Mutational analysis of a nanobody against the ARHGEF7 PH domain

The starting design is a 125-residue nanobody (VHH) that has no reliably predicted position on its target, the PH domain of human Rho guanine nucleotide exchange factor 7 (ARHGEF7). Every statement about binding rests on a predicted interface: structures and outcomes alike are computed, not measured.

Target sequence: DIKTLGNVTYMSQVLIQCAGSEEKNERYLLLFPNVLLMLSASPRMSGFIYQGKLPTTGMTITKLEDSENHRNAFEISGSMIERILVSCNNQQDLQEWVEHLQKQTK

Starting design: EVQLVESGGGVVQPGGSLRLSCAASGFAVDGNMMYWYRQAAGIERELIASILNSATINYVDSVKGRFTISRDNSENTMYLQMNSLRAEDTGLYYCAKAELEFGPGGLLKFIPRYWGQGTLVTVSS

Residues are numbered sequentially along each chain, not by an antibody convention. Each design is made from, and compared with, the best design so far, called the template.

(1) With F110W in CDR3, the binder is predicted to perform about like the template, here the starting design. The mutation replaces a phenyl ring with a larger indole that can also donate a hydrogen bond. Neither design can be placed on the target with confidence, so the comparison says little about which ring an established interface would prefer. Phe110 is retained.

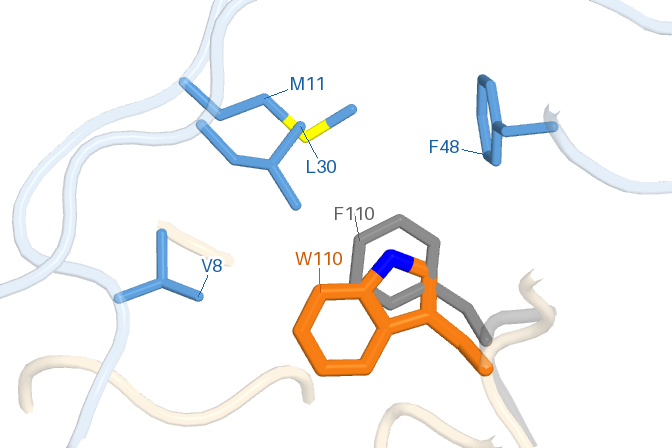
F110W is shown with target Val8, Met11, Leu30 and Phe48; in all close-ups the old side chain is gray, the new one orange and the target's residues blue. In every panel, a dashed line is a polar contact in that particular model; the discussion ignores those that don't recur across predictions.

(2) The K109L mutation in CDR3 compromises predicted affinity for the target. A flexible, positively charged side chain becomes a shorter, branched hydrocarbon that cannot form hydrogen bonds. The binder's placement is uncertain both before and after, so no particular contact explains the decline. Lys109 is retained.

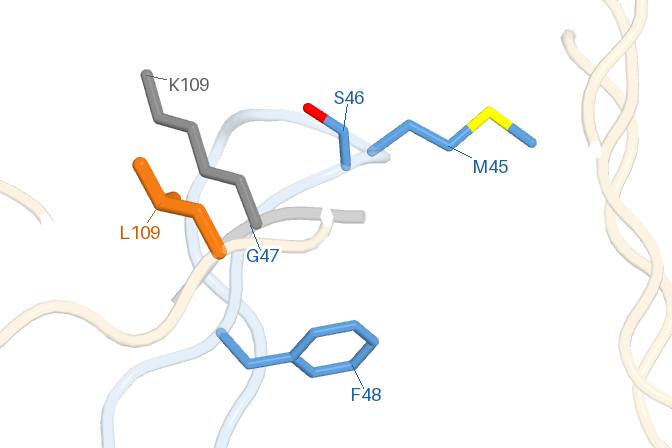
K109L is shown with target Met45, Ser46, Gly47 and Phe48.

(3) The S54N mutant is expected to bind the target much as the template does. This CDR2 mutation exchanges a hydroxyl for a somewhat larger amide, leaving the position polar and uncharged. A neutral result is reasonable for so mild a change, although neither model is settled enough to assign contacts. The starting design remains the template.

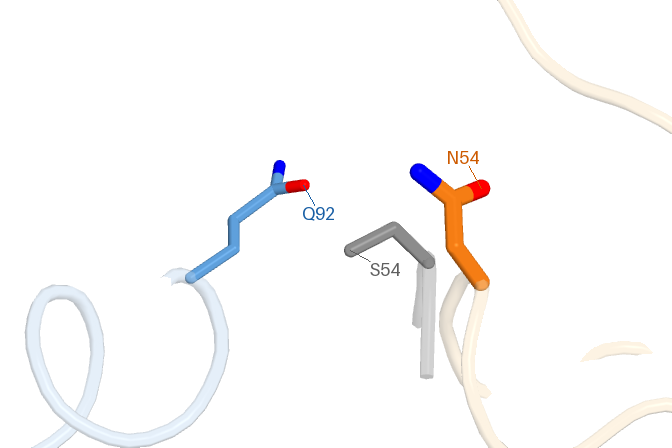
S54N is shown with target Gln92.

(4) In the G106N variant, predicted recognition of the target is improved over the template. The previously unplaced binder now adopts a defined pose, in which Asn106 of CDR3 rests against target Tyr50 and forms a backbone-to-backbone hydrogen bond with it. Glycine has the backbone groups for such a bond too, so the benefit may come from restraining a flexible loop while adding some surface against the tyrosine. G106N is carried forward.

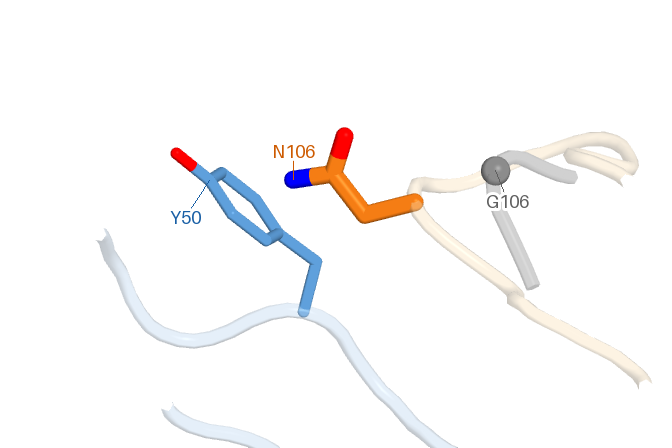
G106N is shown with target Tyr50.

(5) One would expect the N53F variant to bind the target more tightly than the template. In CDR2, Asn53 lies against target Tyr10 alone, whereas Phe53 spreads across target Val8, Thr9, Tyr10 and Met11. Elsewhere, binder Phe102 gains contact with target Tyr50, and binder Lys109 gains a hydrogen bond to the backbone of target Met45. In exchange, binder Gly31 and Thr56 lose their hydrogen bonds to the backbone of target Val8 and Met11, respectively, and binder Leu52 leaves Val8. The broader coverage and new CDR3 contacts appear to outweigh these losses. N53F joins the template.

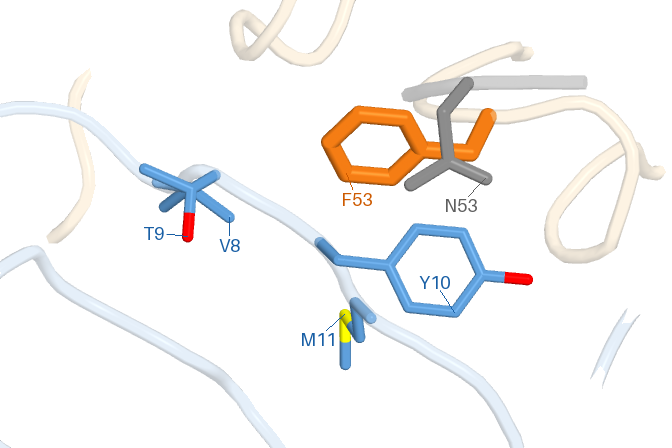
N53F is shown with target Val8, Thr9, Tyr10 and Met11.

(6) With F53H, the binder is predicted to underperform the template by a wide margin. His53 keeps contact with target Tyr10 and forms a hydrogen bond to the backbone of target Thr9, but it no longer covers Val8 or Met11. Binder Thr56 and Phe110 also lose contact with target Met11. The new bond from the smaller, more polar ring probably cannot repay the loss of nonpolar packing around that methionine. The template keeps Phe53.

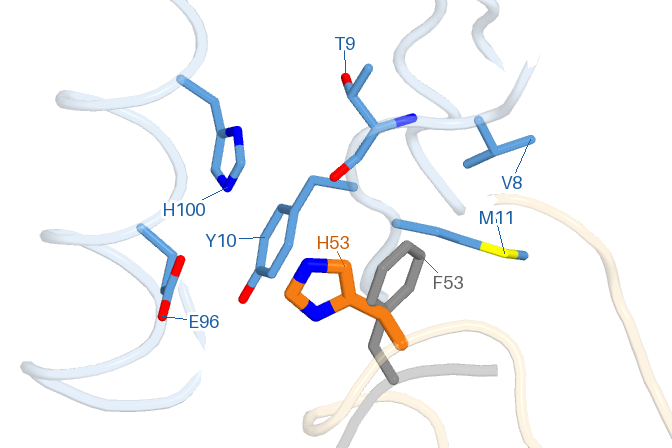
F53H is shown with target Val8, Thr9, Tyr10, Met11, Glu96 and His100.

(7) The G31I mutation in CDR1 severely compromises predicted affinity. Gly31 only grazes target Val8 in the template, and with isoleucine there the binder has no dependable pose. A bulky, β-branched side chain may not fit so near the target strand, or the loop may need a backbone conformation that glycine adopts more easily. A light contact does not necessarily mean there is room to fill. Gly31 is retained.

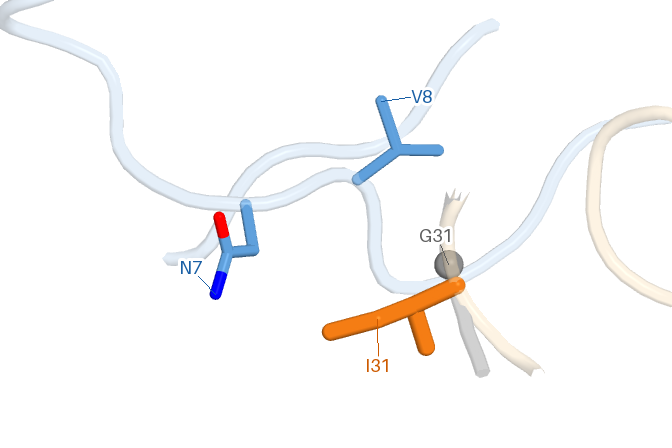
G31I, superimposed on the template's pose, is shown with target Asn7 and Val8.

(8) The L108I mutant is expected to bind far less avidly than the template. Leu108 in CDR3 nestles against target Ile2 and Leu39, while its backbone hydrogen-bonds with that of target Phe48. The mutant can no longer be placed with confidence. Because the two isomers have the same size and similar hydrophobicity, shape is the likely cause: branching next to the backbone may disturb both the packing and the main-chain pairing. Leu108 is retained.

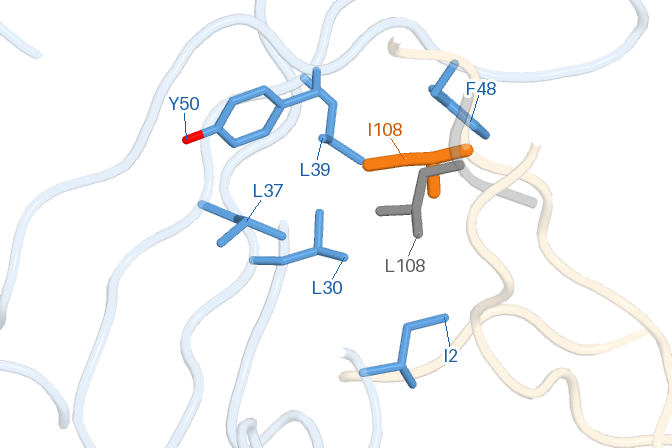
L108I is shown with target Ile2, Leu30, Leu37, Leu39, Phe48 and Tyr50.

(9) In the T56M variant, predicted recognition of the target is greatly improved over the template. Thr56 in CDR2 contacts target Met11 and Ser12, and Met56 keeps both while extending to target Tyr28. Methionine is long and flexible, and its polarizable sulfur sits well against aromatic rings, so the added reach plausibly accounts for the gain. T56M is carried forward alongside G106N and N53F.

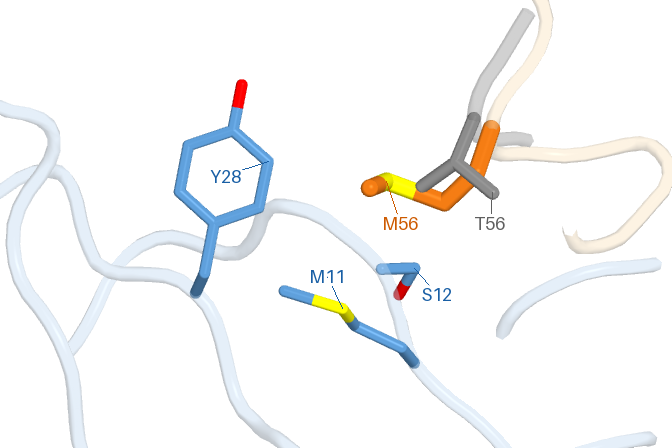
T56M is shown with target Met11, Ser12 and Tyr28.

(10) One would expect the variant combining D30E, F53N and L100P to bind more tightly than the template. In CDR1, Asp30 has no persistent partner, and Glu30 only brushes target Asn7. The restored Asn53 gives up the broad coverage of phenylalanine but stays against target Tyr10 and hydrogen-bonds to the backbone of target Met11. In CDR3, Pro100 contacts target Ile2, as leucine does. Binder Gly31 regains its backbone bond with target Val8, binder Leu52 returns to that valine, and binder Asn32 gains a hydrogen bond to target Asn7. The smaller residue at 53 may let CDR1 and CDR2 settle closer, and proline may stiffen CDR3. None of the mutations can be credited individually, particularly as phenylalanine outranks asparagine when compared alone in design 5. All three enter the template.

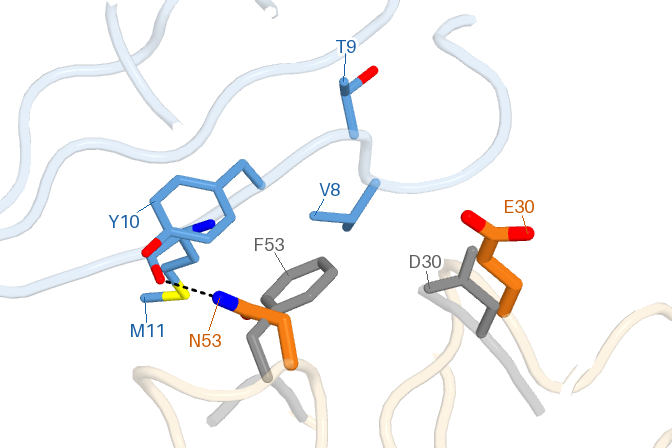
F53N and D30E are shown with target Val8, Thr9, Tyr10 and Met11.

(11) With P100D, L107H and F110W, all in CDR3, the binder is predicted to fall far short of the template. There, Pro100 meets target Ile2, Leu107 lies across target Met45, Gly47 and Ile49, and Phe110 bridges target Met11 and Phe48. The variant has no well-defined binding mode. Charge at 100, polarity at 107 or extra bulk at 110 could each upset these largely nonpolar contacts, but their effects cannot be separated. None is kept.

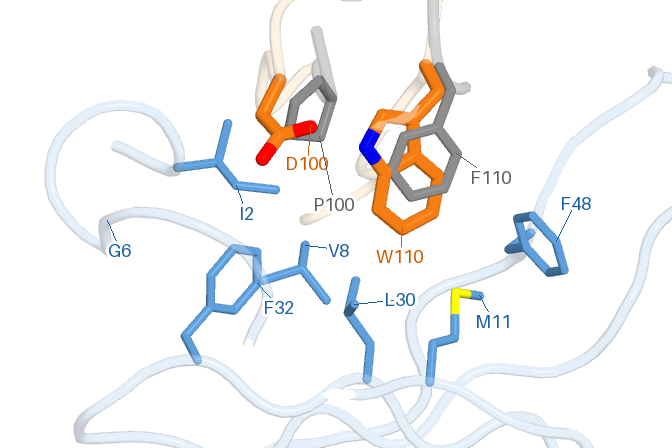
F110W and P100D, superimposed on the template's pose, are shown with target Ile2, Gly6, Val8, Met11, Leu30, Phe32 and Phe48.

(12) Together, the F102L, L108N and F110I mutations sharply reduce predicted affinity. In the template's CDR3, Phe102 contacts target Ile2 and Tyr50, Leu108 contacts target Ile2, Leu39 and Phe48, and Phe110 contacts target Met11 and Phe48. The variant removes two aromatic rings and puts a polar amide into this hydrophobic cluster, and its placement becomes uncertain. The sensitivity of position 108 in design 8 makes L108N a suspect, though the other two may contribute. The template is unchanged.

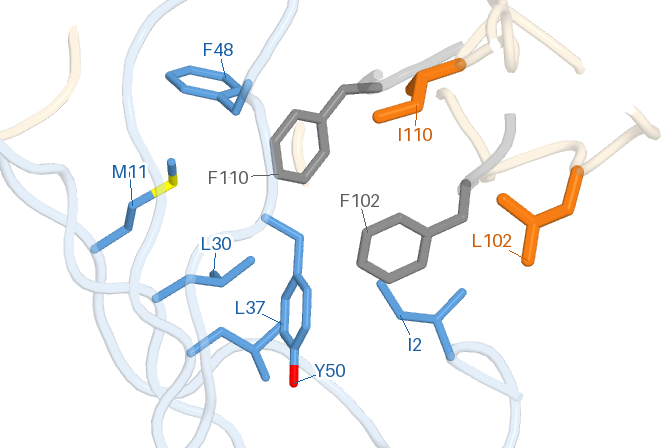
F110I and F102L, superimposed on the template's pose, are shown with target Ile2, Met11, Leu30, Leu37, Phe48 and Tyr50.

(13) The L52Y mutant is predicted to bind much less avidly than the template. Leu52 in CDR2 sits against target Val8 and Met11. Tyr52 instead contacts target Tyr10 and Met11 and hydrogen-bonds to the backbone of the latter, while binder Phe110 picks up target Leu30. However, the hydrogen bonds from binder Gly31 and Asn32 to target Val8 and Asn7 disappear, as does the packing of binder Asn53 against Tyr10. The larger ring seems to gain its own contacts by displacing its neighbors. Leu52 is retained.

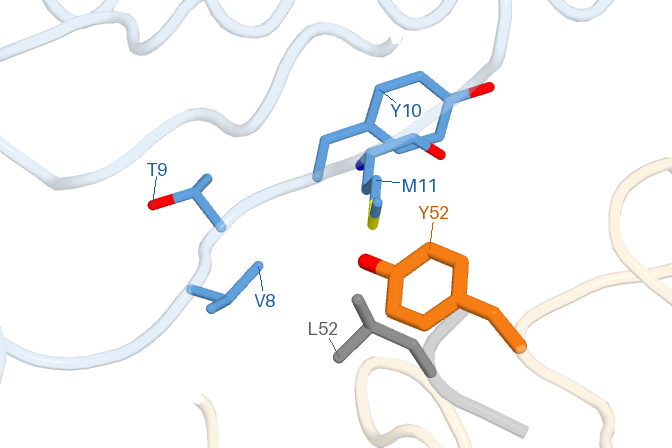
L52Y is shown with target Val8, Thr9, Tyr10 and Met11.

(14) In the variant carrying N53Y, M56V and L108V, predicted recognition is far poorer than in the template. Tyr53 only skims target Tyr10 and Met11 and lacks the hydrogen bond made by asparagine. Val56 keeps target Tyr28 but loses Met11 and Ser12. Val108 preserves the backbone bond with target Phe48 and the packing against Leu39 and Phe48, but trades target Ile2 for Tyr50. Binder Asn32, Leu52 and Phe110 also part from target Asn7, Val8 and Met11, respectively. The valines are probably too short to span the same surfaces as their predecessors, although no single mutation can be blamed. None is kept.

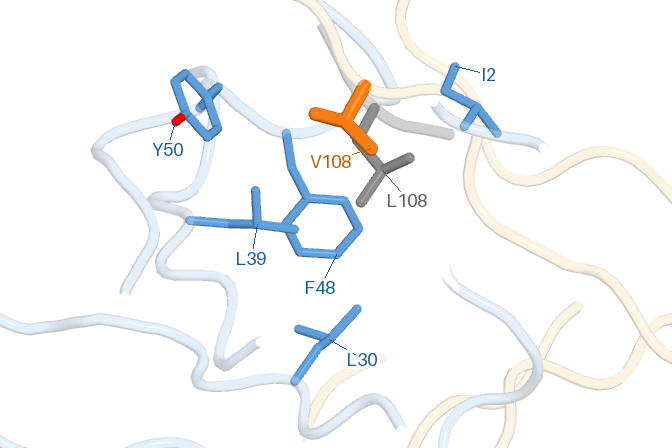
L108V is shown with target Ile2, Leu30, Leu39, Phe48 and Tyr50.

(15) One would expect the F102Y variant to bind more weakly than the template. Either ring at this CDR3 position contacts target Ile2 and Tyr50, but in the variant binder Asn32 loses its hydrogen bond to target Asn7. The added hydroxyl may be poorly accommodated in nonpolar surroundings, though the unchanged local contacts do not explain the result. Phe102 is retained.

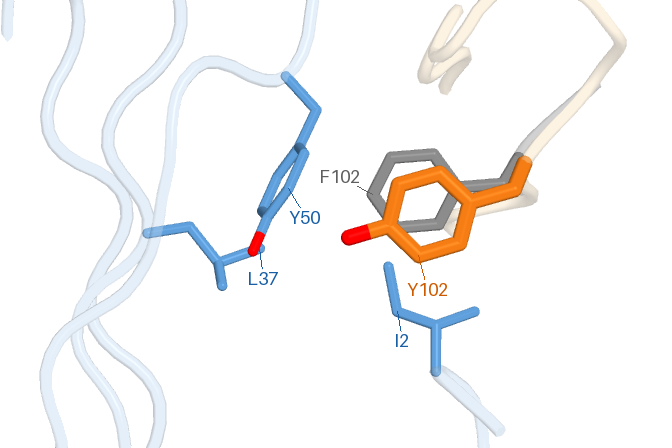
F102Y is shown with target Ile2, Leu37 and Tyr50.

(16) With N106Y, L107S and K109L in CDR3, the binder is predicted to underperform the template. Tyr106 keeps the backbone bond with target Tyr50 but loses the packing against it. Whereas Leu107 covers target Met45, Gly47 and Ile49, the small, polar Ser107 scarcely reaches target Phe48 and Ile49. Leu109 loses the lysine's hydrogen bond to target Met45 and only grazes target Arg44, Ser46 and Gly47. Binder Met56 gains target Phe48, binder Phe110 exchanges its packing against target Met11 for a backbone bond with Ser46, and binder Asn32 loses target Asn7. Thinner side-chain contact along the loop probably outweighs the gains, and the template is unchanged.

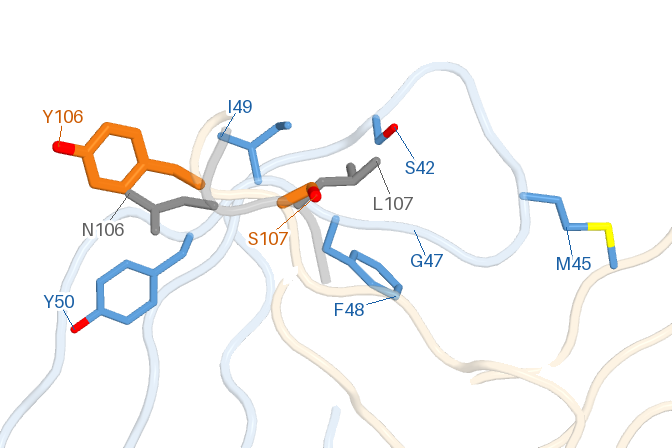
N106Y and L107S are shown with target Ser42, Met45, Gly47, Phe48, Ile49 and Tyr50.

Design 10 ranks highest in the series, with a confidently modelled interface and far better predicted binding than the starting design. It differs from the start by D30E, T56M, L100P and G106N, position 53 having returned to asparagine.

Final design: EVQLVESGGGVVQPGGSLRLSCAASGFAVEGNMMYWYRQAAGIERELIASILNSAMINYVDSVKGRFTISRDNSENTMYLQMNSLRAEDTGLYYCAKAEPEFGPGNLLKFIPRYWGQGTLVTVSS

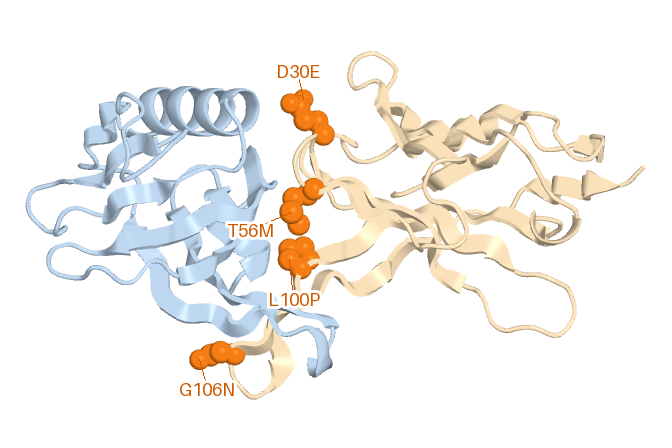
The whole final complex is shown with the target pale blue, the binder pale orange and the side chains that differ from the start as orange spheres.

The predictions favor a CDR3 that pairs its backbone with the target strand at Phe48 and Tyr50, through binder Leu108 and Asn106, and surrounds those bonds with nonpolar packing. Single mutations support asparagine over glycine at 106, leucine over isoleucine at 108, phenylalanine over tyrosine at 102, and lysine over leucine at 109. Binder Pro100, Leu107 and Phe110 complete the hydrophobic surface, although their support comes from contacts and combined mutations.

Along target Asn7 to Ser12, the predictions favor a binder with glycine at 31, a hydrogen-bonding Asn32, leucine at 52, and a long, flexible methionine at 56 that also reaches target Tyr28. Binder position 53 depends on context, accepting phenylalanine for packing or asparagine for hydrogen bonding, while histidine fares poorly. The predictions disfavor added bulk at binder positions 31 and 52, β-branching at 108, and combinations that shorten the hydrophobic interface residues or make them polar.